Designing a nanobody against a zinc-ribbon domain protein

The target is a zinc-ribbon domain containing protein from a Xanthomonadales bacterium.

Target sequence: MATRPHGSAVCNPAALAPSNSYSVPAFVTRGWYEDLPFCCKDCGAEEIWRATQQKWWYEVAKGDVATTAVRCRLCRRRERDRQRRERERSLAGQWAKAQRQGQA

Starting nanobody, numbered sequentially along the chain: EVQLQASGGGLVQPGGSLRLSCAASGITSSILATSWYRQAPGKQREVVATITSEGSIAYQDSVEGRFTISRDMAKNTVYLQMNSLKPEDTAVYFCNAYVLGGGFVNYWGQGTQVTVSS

Structure prediction before any mutation:
């Protein structure tokens, strides 16, 4: 049995967005949000997602309870641009291969 | 469908005590958390105390040390023992169950009035 620690933020389940997910978030099973350290998966920057920021995200902004912070905003944009460039290179490679096979 | 019956409200003097009860029936899905909320006139409903299915307990800062949430698993009943009551605790108290079924759903009991007045 655990009691809410100092520095955490009380979870209000009634304010959470509806979700069809059946994966239960840890903040629901605890009853509160805690500061969540994470590393940006792309750049490795060490970040802290504060308990109060989580409470705002899930309860006010109605963010999906199944989501969590994994990338900073800048790296999220960079990942989108990288995926676009990779698709462009793949299409160019397919054209180059088709031209060589047609000349052979 | 979960049905919640809240009881135990009343009129008490400052420093007094009350015990609220929230009996659950119709349980066909997993109750993840049972909470007490309160709503004072002109204010938004706020969570006061929560007990989760795993036994974790969370109190709002303003009631910690004065209120105790507990449950009787055999009776499917959650209690809120309210001690050292203050006029600021005057509100309609509601119990709520946060349930996992085909998704996450909140069920509400009817309110019970708590009045703390000299």
């Amino acid at each position: 049995m655990a009691t809410r620690p100092h520095g955490s933020a009380v979870c209000n389940p009634a304010a959470l967005a509806p979700s069809n997910s059946y994966s239960v978030p840890a903040f629901v099973t605890r009853g509160w949000y805690e500061d969540l350290p994470f590393c940006c998966k792309d750049c490795g920057a060490e970040e802290i997602w504060r308990a109060t920021q989580q409470k705002w995200w899930y309860e006010v902004a109605k963010g999906d309870v199944a989501t969590t912070a994994v990338r900073c905003r800048l790296c999220r944009r960079r990942e989108r641009d990288r995926q676009r460039r990779e698709r462009e290179r793949s299409l160019a490679g397919q054209w180059a291969k088709a031209q060589r096979q047609g000349q052979a | 469908e979960v049905q919640l019956q809240a009881s135990g409200g009343g009129l008490v003097q400052p420093g007094g005590s009350l015990r609220l009860s929230c009996a659950a029936s119709g349980i066909t899905s997993s109750i993840l958390a049972t909470s007490w909320y309160r709503q004072a006139p002109g204010k938004q409903r706020e969570v006061v105390a929560t007990i989760t299915s795993e036994g974790s307990i969370a109190y709002q800062d303003s009631v910690e040390g004065r209120f105790t949430i507990s449950r009787d698993m055999a009776k499917n009943t959650v209690y809120l023992q309210m001690n050292s009551l203050k006029p600021e605790d005057t509100a309609v108290y509601f119990c709520n169950a946060y349930v996992l079924g085909g998704g996450f759903v909140n069920y509400w009991g009817q309110g019970t009035q708590v009045t703390v007045s000299s």

All structures and effects on binding here are a prediction model's presumably sensible guesses, and none has been measured.

1. In the starting binder, S56 in CDR2 rests against target R30 and W32, while Y98 in CDR3 covers target P13, L16 and V28. What do S56F and Y98K do together? Prediction: A large loss. The binder can no longer be placed reliably on the target, so the starting sequence remains the working design. Lysine may pay to bury its charge on a nonpolar patch, or phenylalanine may crowd the space that serine fills.

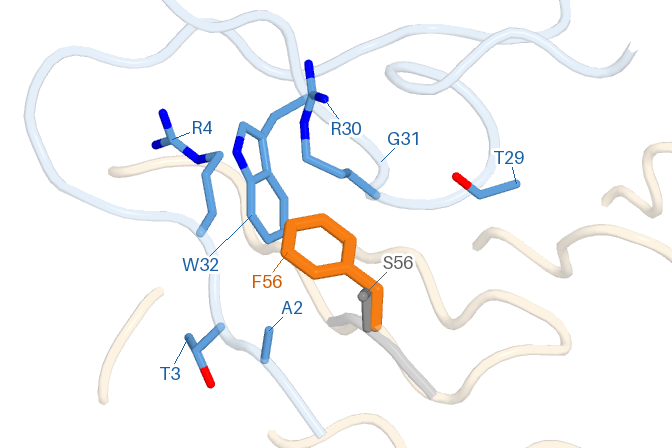
S56F is laid onto the earlier pose, with the old side chain gray, the new one orange and target residues, including R30 and W32, blue. The close-ups each come from a single predicted structure, whose polar contacts are dashed; a bond that most other predictions lack is treated as absent in the text.

2. Binder N106, in CDR3, lies against target A14. How does the single mutation N106Y fare? Prediction: The loss is large, and the model settles on no dependable binding arrangement. One plausible reading is that the space beside A14 suits a small amide and cannot take an aromatic ring.

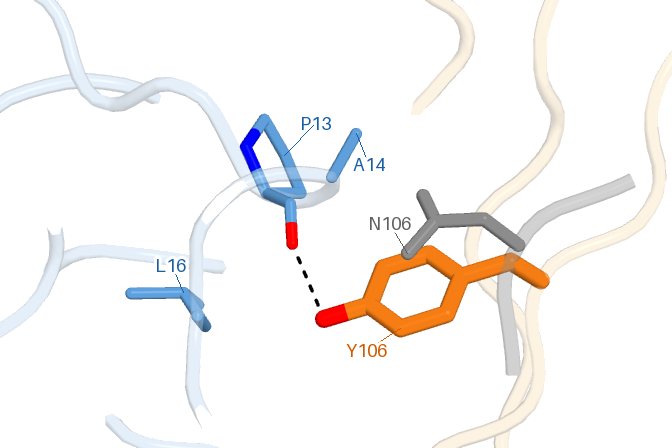
N106Y is shown with target P13, A14 and L16.

3. Binder I57, in CDR2, touches target M1 and forms backbone-to-backbone hydrogen bonds with A2 and R4. What follows from I57N together with Y98R, which replaces the tyrosine over target P13, L16 and V28? Prediction: A large loss, with the new contacts uncertain. Both mutations put polar groups against nonpolar target side chains, so either could be responsible.

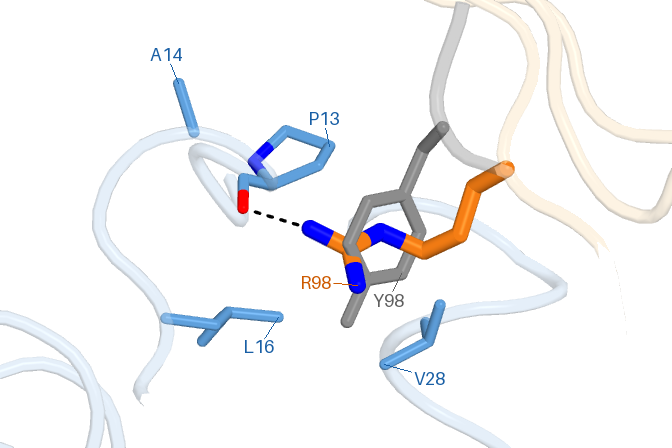
Y98R is shown with target P13, A14, L16 and V28.

4. In CDR2, binder T52 touches target T29 and hydrogen-bonds to its backbone, while G55 only grazes target M1 and A2. What is the effect of T52L with G55V? Prediction: This design suffers a large loss and has no reliable pose. Leucine lacks a side-chain hydrogen-bonding group, and valine may strain a turn that glycine makes easily, but their effects cannot be separated.

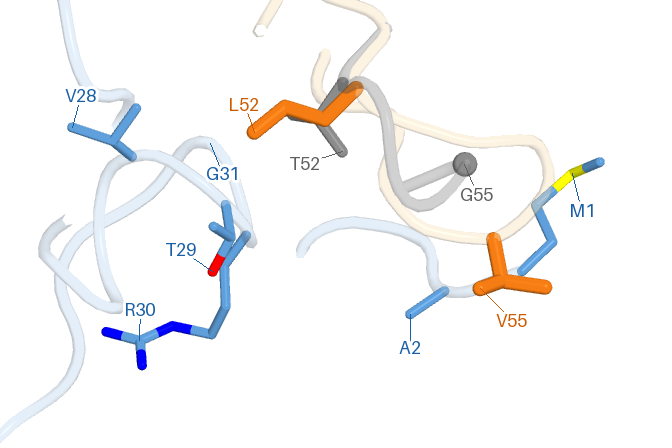
T52L and G55V are laid onto the earlier pose near target M1, A2 and T29.

5. Binder I57 sits by target M1, its backbone paired with target A2 and R4. What does I57Y do alone? Prediction: It brings a large loss, leaving the binder's placement unclear. Tyrosine offers the same backbone groups, so the likely trouble is its bulk, which may keep the target's N-terminal segment from lying alongside CDR2.

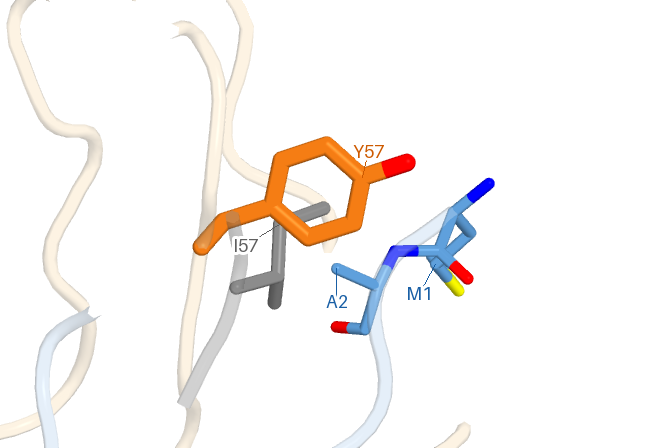
I57Y is shown with target M1 and A2.

6. Binder S56 meets target R30 and W32, Y98 meets the patch around target P13, and N106 meets target A14. How do S56L, Y98L and N106D fare together? Prediction: A large loss, without a trustworthy complex to inspect. A greasy side chain beside R30 or a charge beside A14 could be costly, although a triple change cannot show that any one mutation is harmful.

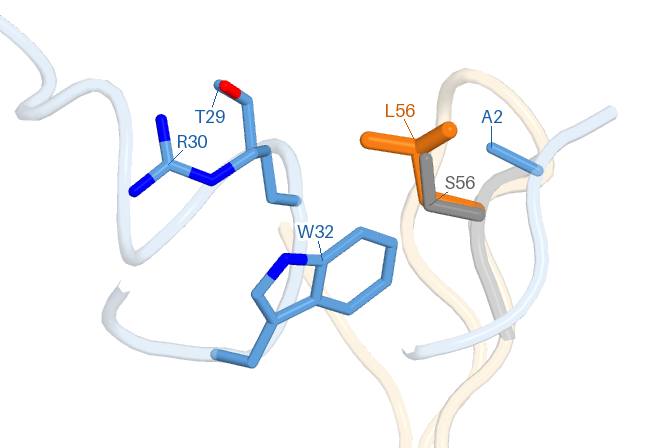
S56L is laid onto the earlier pose near target A2, T29, R30 and W32.

7. Binder Y59, in CDR2, hydrogen-bonds through its backbone to target R4. What happens when Y59Q joins S56E, beside target R30 and W32, and Y98S, over target P13, L16 and V28? Prediction: The result is a large loss, and no binding geometry is well supported. Serine may leave the nonpolar patch poorly covered, though the CDR2 mutations could also contribute.

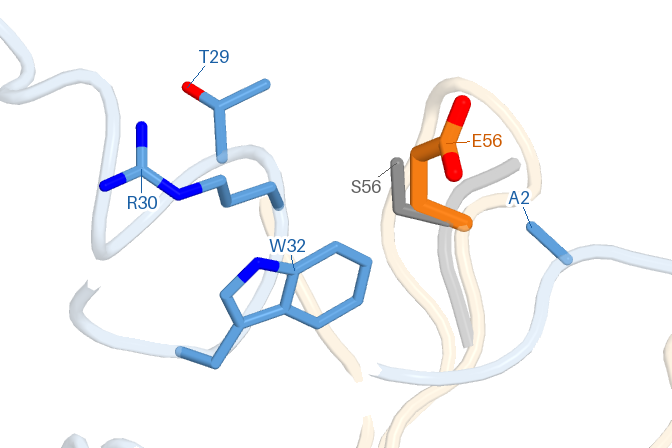
S56E is shown with target A2, T29, R30 and W32.

8. Binder T52 bonds to the backbone of target T29, Y98 covers the patch around target P13, and G102 in CDR3 brushes target N20. What comes of T52R, Y98F and G102S? Prediction: A large loss, with the pose unresolved. Fitting a long, charged arginine into threonine's place looks the most disruptive step, but that is an inference from chemistry alone.

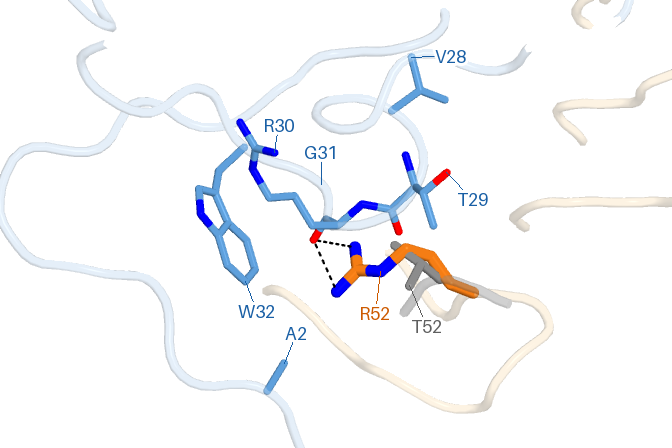
T52R is shown with target V28, T29, R30 and their neighbours.

9. In CDR2, binder E54 touches target T29 and I57 touches target M1. What happens when E54D and I57V shorten each side chain by a carbon? Prediction: A loss, and the binder's position becomes uncertain. Both mutations preserve chemical character, which suggests that reach matters at one or both sites.

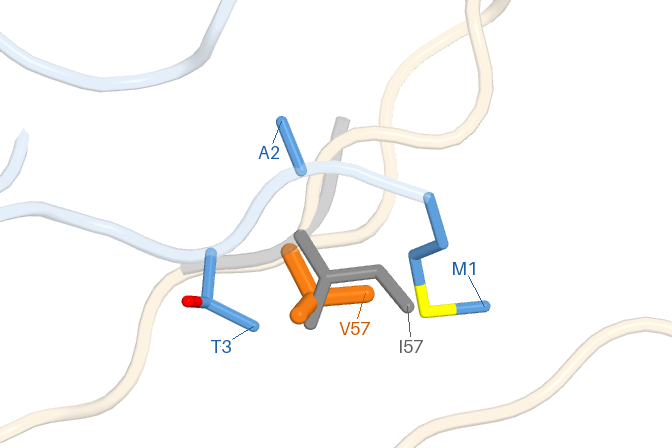
I57V is shown with target M1, A2 and T3.

10. Binder Y59 holds target R4 through a backbone hydrogen bond. What does Y59V do alone? Prediction: A gain, and this becomes the working design. V59 keeps the bond to R4, and neighbouring binder A58 gains contact with target G31. The valine side chain makes no contact itself, so the benefit is probably indirect: a beta-branched residue may favor the extended backbone of this stretch.

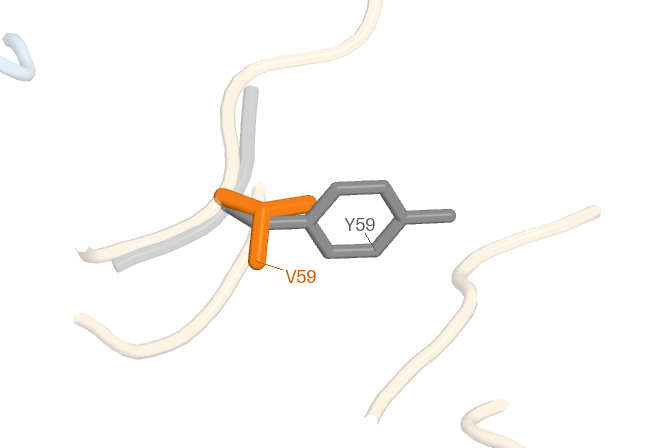
Y59V is shown with no target residue near enough to draw.

11. Binder T52 lies against target T29 and bonds to its backbone. How does the working design respond to T52N? Prediction: With a large loss. No dependable pose emerges, so contacts cannot explain the result. Asparagine can also form hydrogen bonds, but in this sequence that ability is apparently not enough.

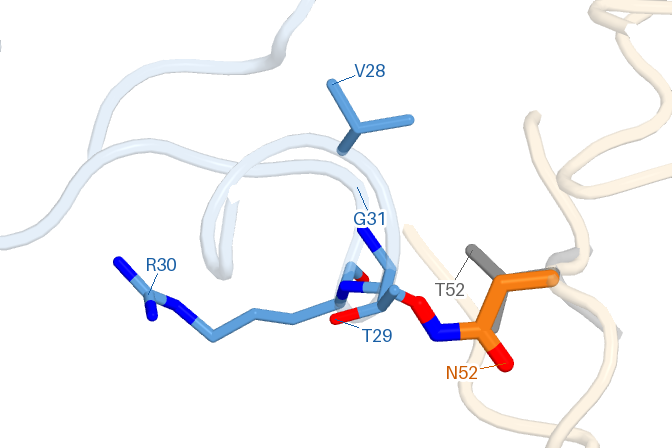
T52N is shown with target V28, T29, R30 and G31.

12. Binder S56 contacts target R30 and W32, and Y98 spans target P13, L16 and V28. What do S56D and Y98L do as a pair? Prediction: They give a gain, and both enter the working design. D56 keeps serine's contacts and adds a hydrogen bond to the backbone of target A2, and its negative charge may suit nearby R30. L98 touches only P13, but binder F104 takes up L16 and V28. Binder T52 also reaches R30, while binder L32 leaves V28. The new bond and the repacking are both plausible causes.

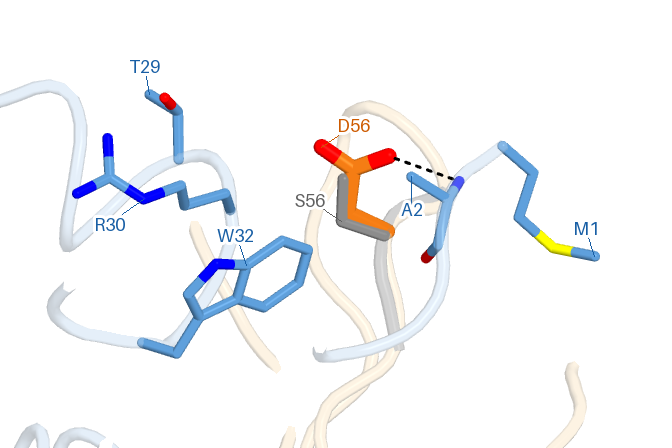
S56D is shown with target M1, A2, T29, R30 and W32.

13. Binder G103, in CDR3, makes only glancing contact with target S19 and S21. What does G103Q change? Prediction: Binding is essentially unchanged, and the working design keeps glycine. Glutamine reaches target P18, but this contact may be too exposed to add much.

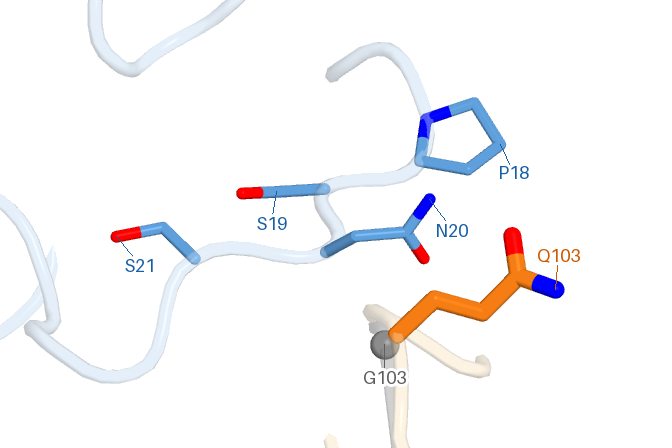
G103Q is shown with target P18, S19, N20 and S21.

14. Binder T52 now touches target T29 and R30, G101 in CDR3 has no lasting contact, and G103 skims target S19 and S21. What results from T52N, G101E and G103Q? Prediction: A loss. N52 keeps the bond to T29 but leaves R30, E101 finds no steady partner, and Q103 only brushes the target. Binder L98 loses target P13, although binder L32, A58 and F104 gain target T29, W32 and V24, respectively. Replacing two glycines may shift CDR3 unfavorably, but no mutation is isolated.

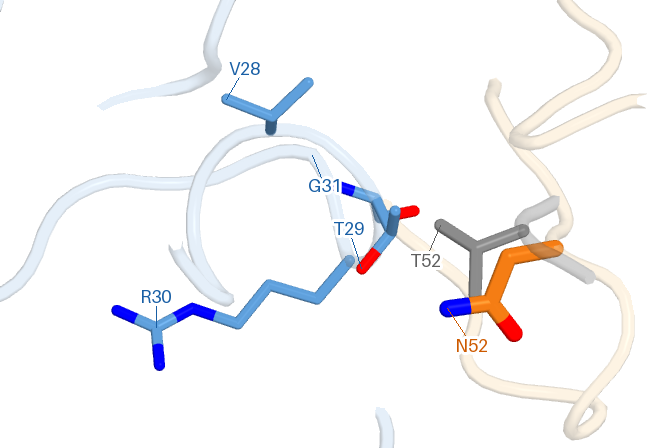
T52N is shown beside target V28 through G31.

15. Binder A33, in CDR1, has no steady partner on the target. How does A33V fare with T52N, beside target T29 and R30, and G103Q, near target S19 and S21? Prediction: A gain, so all three join the working design. V33 and binder T50 now touch target P13, Q103 meets P18, and binder F104 picks up V24. N52 bonds to the T29 backbone but leaves R30. Better enclosure of the proline is an attractive explanation, yet this design differs from design 14 both in having V33 and in lacking E101. Given design 11, the effect of N52 seems to depend on its surroundings.

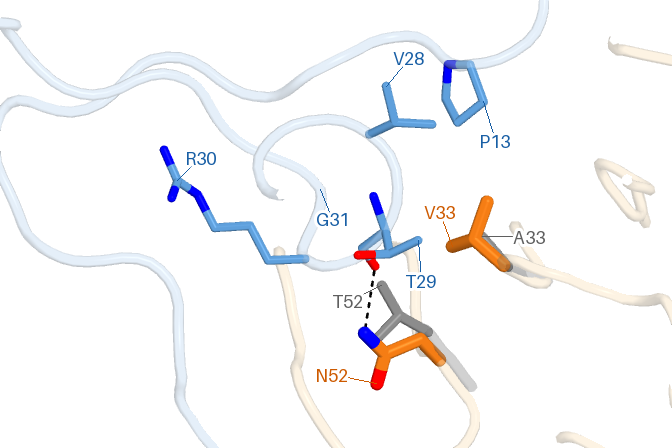
T52N and A33V are shown with target P13, V28, T29, R30 and G31.

16. Binder L98 rests on target P13, and N106 on target A14. What is the effect of L98M with N106K? Prediction: The pair causes a large loss. M98 touches P13 and V28, while K106 keeps A14 and hydrogen-bonds to the backbone of target P13, A14 and L16. These added contacts do not explain the outcome. Stripping water from lysine's charge may cost more than its bonds return, though methionine could share the blame.

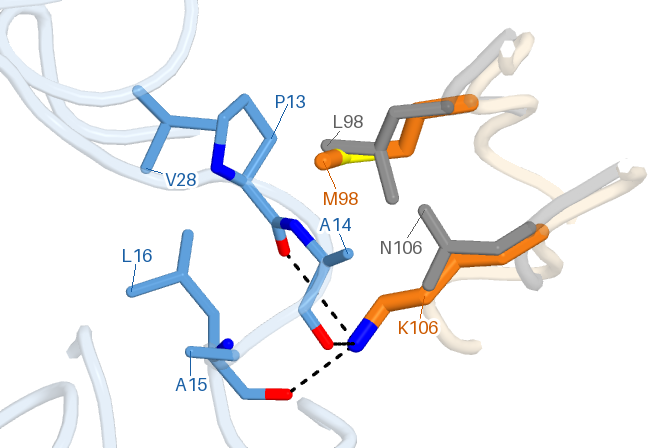
N106K and L98M are shown with target P13, A14, A15, L16 and V28.

17. Binder L32, in CDR1, touches target V24, and N106 touches target A14. What follows from L32I and N106L? Prediction: A large loss, although both new residues keep those partners. Binder V33 and T50 lose target P13, D56 trades contact with target R30 for A2 and W32, and I57 gains target T3. The altered side-chain shapes may tilt the binder away from the proline, with either mutation a possible cause.

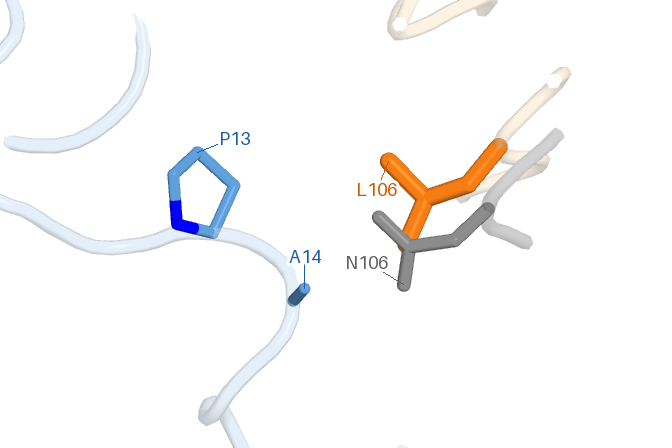
N106L is shown with target P13 and A14.

18. Binder V59 bonds through its backbone to target R4, L98 touches target P13, and G102 grazes target S19 and N20. How do V59L, L98F and G102R fare? Prediction: No appreciable change, so the working design stands. L59 keeps the bond, R102 stays at the fringe, and F98 adds target V28. Meanwhile binder F104 loses V28, binder V33 and T50 lose P13, and V33 meets target T29. The ring may simply redistribute the packing.

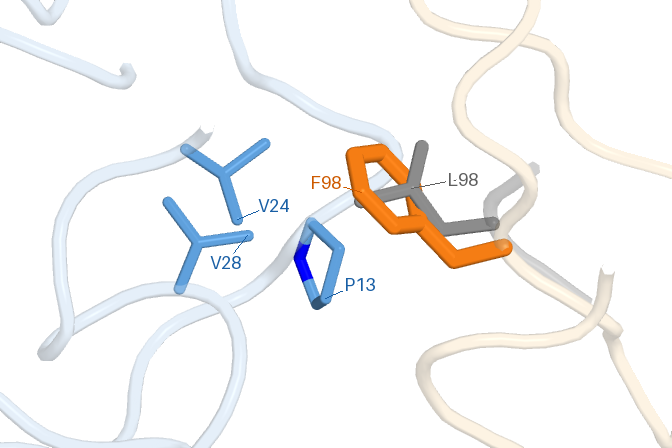
L98F is shown with target P13, V24 and V28.

19. Binder D56 hydrogen-bonds to the backbone of target A2 and lies against R30. What does D56G do? Prediction: A loss, so aspartate stays. Glycine only skims target A2 and W32, and binder N52 moves its hydrogen bond from the backbone of T29 to that of R30. Binder L32 and T50 lose target V24 and P13, respectively, while binder V47 gains V10. This single mutation suggests that aspartate helps hold CDR2 in register, though glycine's flexibility may also count.

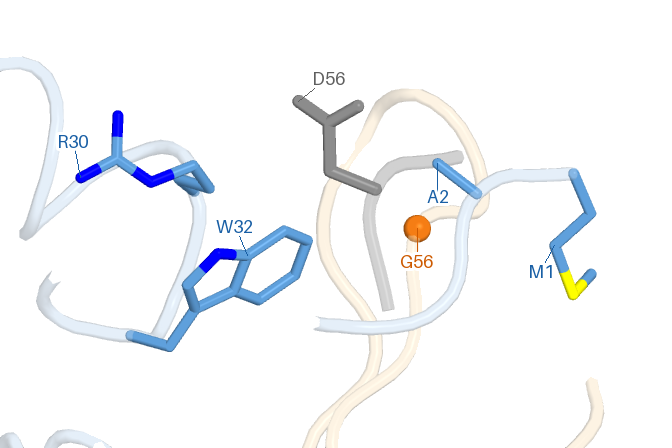
D56G is shown with target M1, A2, R30 and W32.

The best overall is design 15, carrying A33V, T52N, S56D, Y59V, Y98L and G103Q. It shows a large predicted gain over the start, and its interface is modelled with moderate confidence.

Final sequence: EVQLQASGGGLVQPGGSLRLSCAASGITSSILVTSWYRQAPGKQREVVATINSEGDIAVQDSVEGRFTISRDMAKNTVYLQMNSLKPEDTAVYFCNALVLGGQFVNYWGQGTQVTVSS

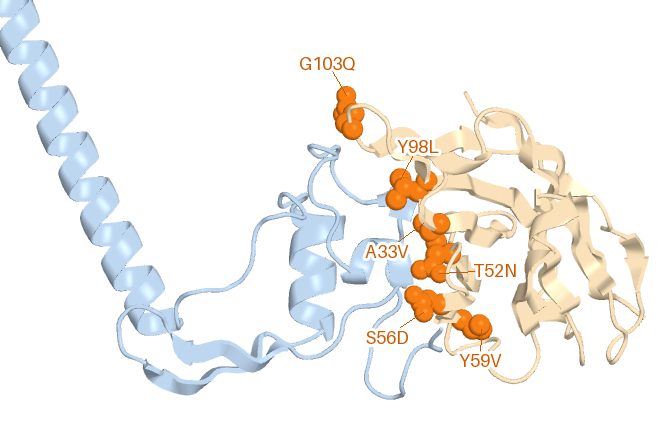
The final complex is shown with the target pale blue, the binder pale orange and the side chains that differ from the start as orange spheres.

The predictions favor a binder that covers the target's nonpolar patch while holding its N-terminal segment. Binder V33, T50 and L98 surround target P13, F104 spreads over target L16, S19, V24, V28 and V65, and L32 adds to the cover on target V24. Position 98 suits a hydrophobic residue such as leucine or phenylalanine. Lysine, arginine and serine there appear only in designs with predicted losses, always alongside other mutations.

In CDR2, the backbone of binder residues 57 and 59 holds target A2 and R4. The favored side chains are isoleucine at 57, an aliphatic residue such as valine at 59, and aspartate at 56, between target A2 and R30. Position 52 suits a small hydrogen-bonding partner for target T29: threonine, or asparagine in the final context. The framework contacts, never varied, include Y37, V47 and W108 around target N12 and A14, and a salt bridge from D61 to target R4.

The predictions argue against tyrosine at binder position 57 or 106 and glycine at 56. With less certainty, because the mutations come in combinations, they also discourage bulky residues at 52 and 56 and the other replacements tried for N106. Extra contacts alone do not ensure a predicted gain.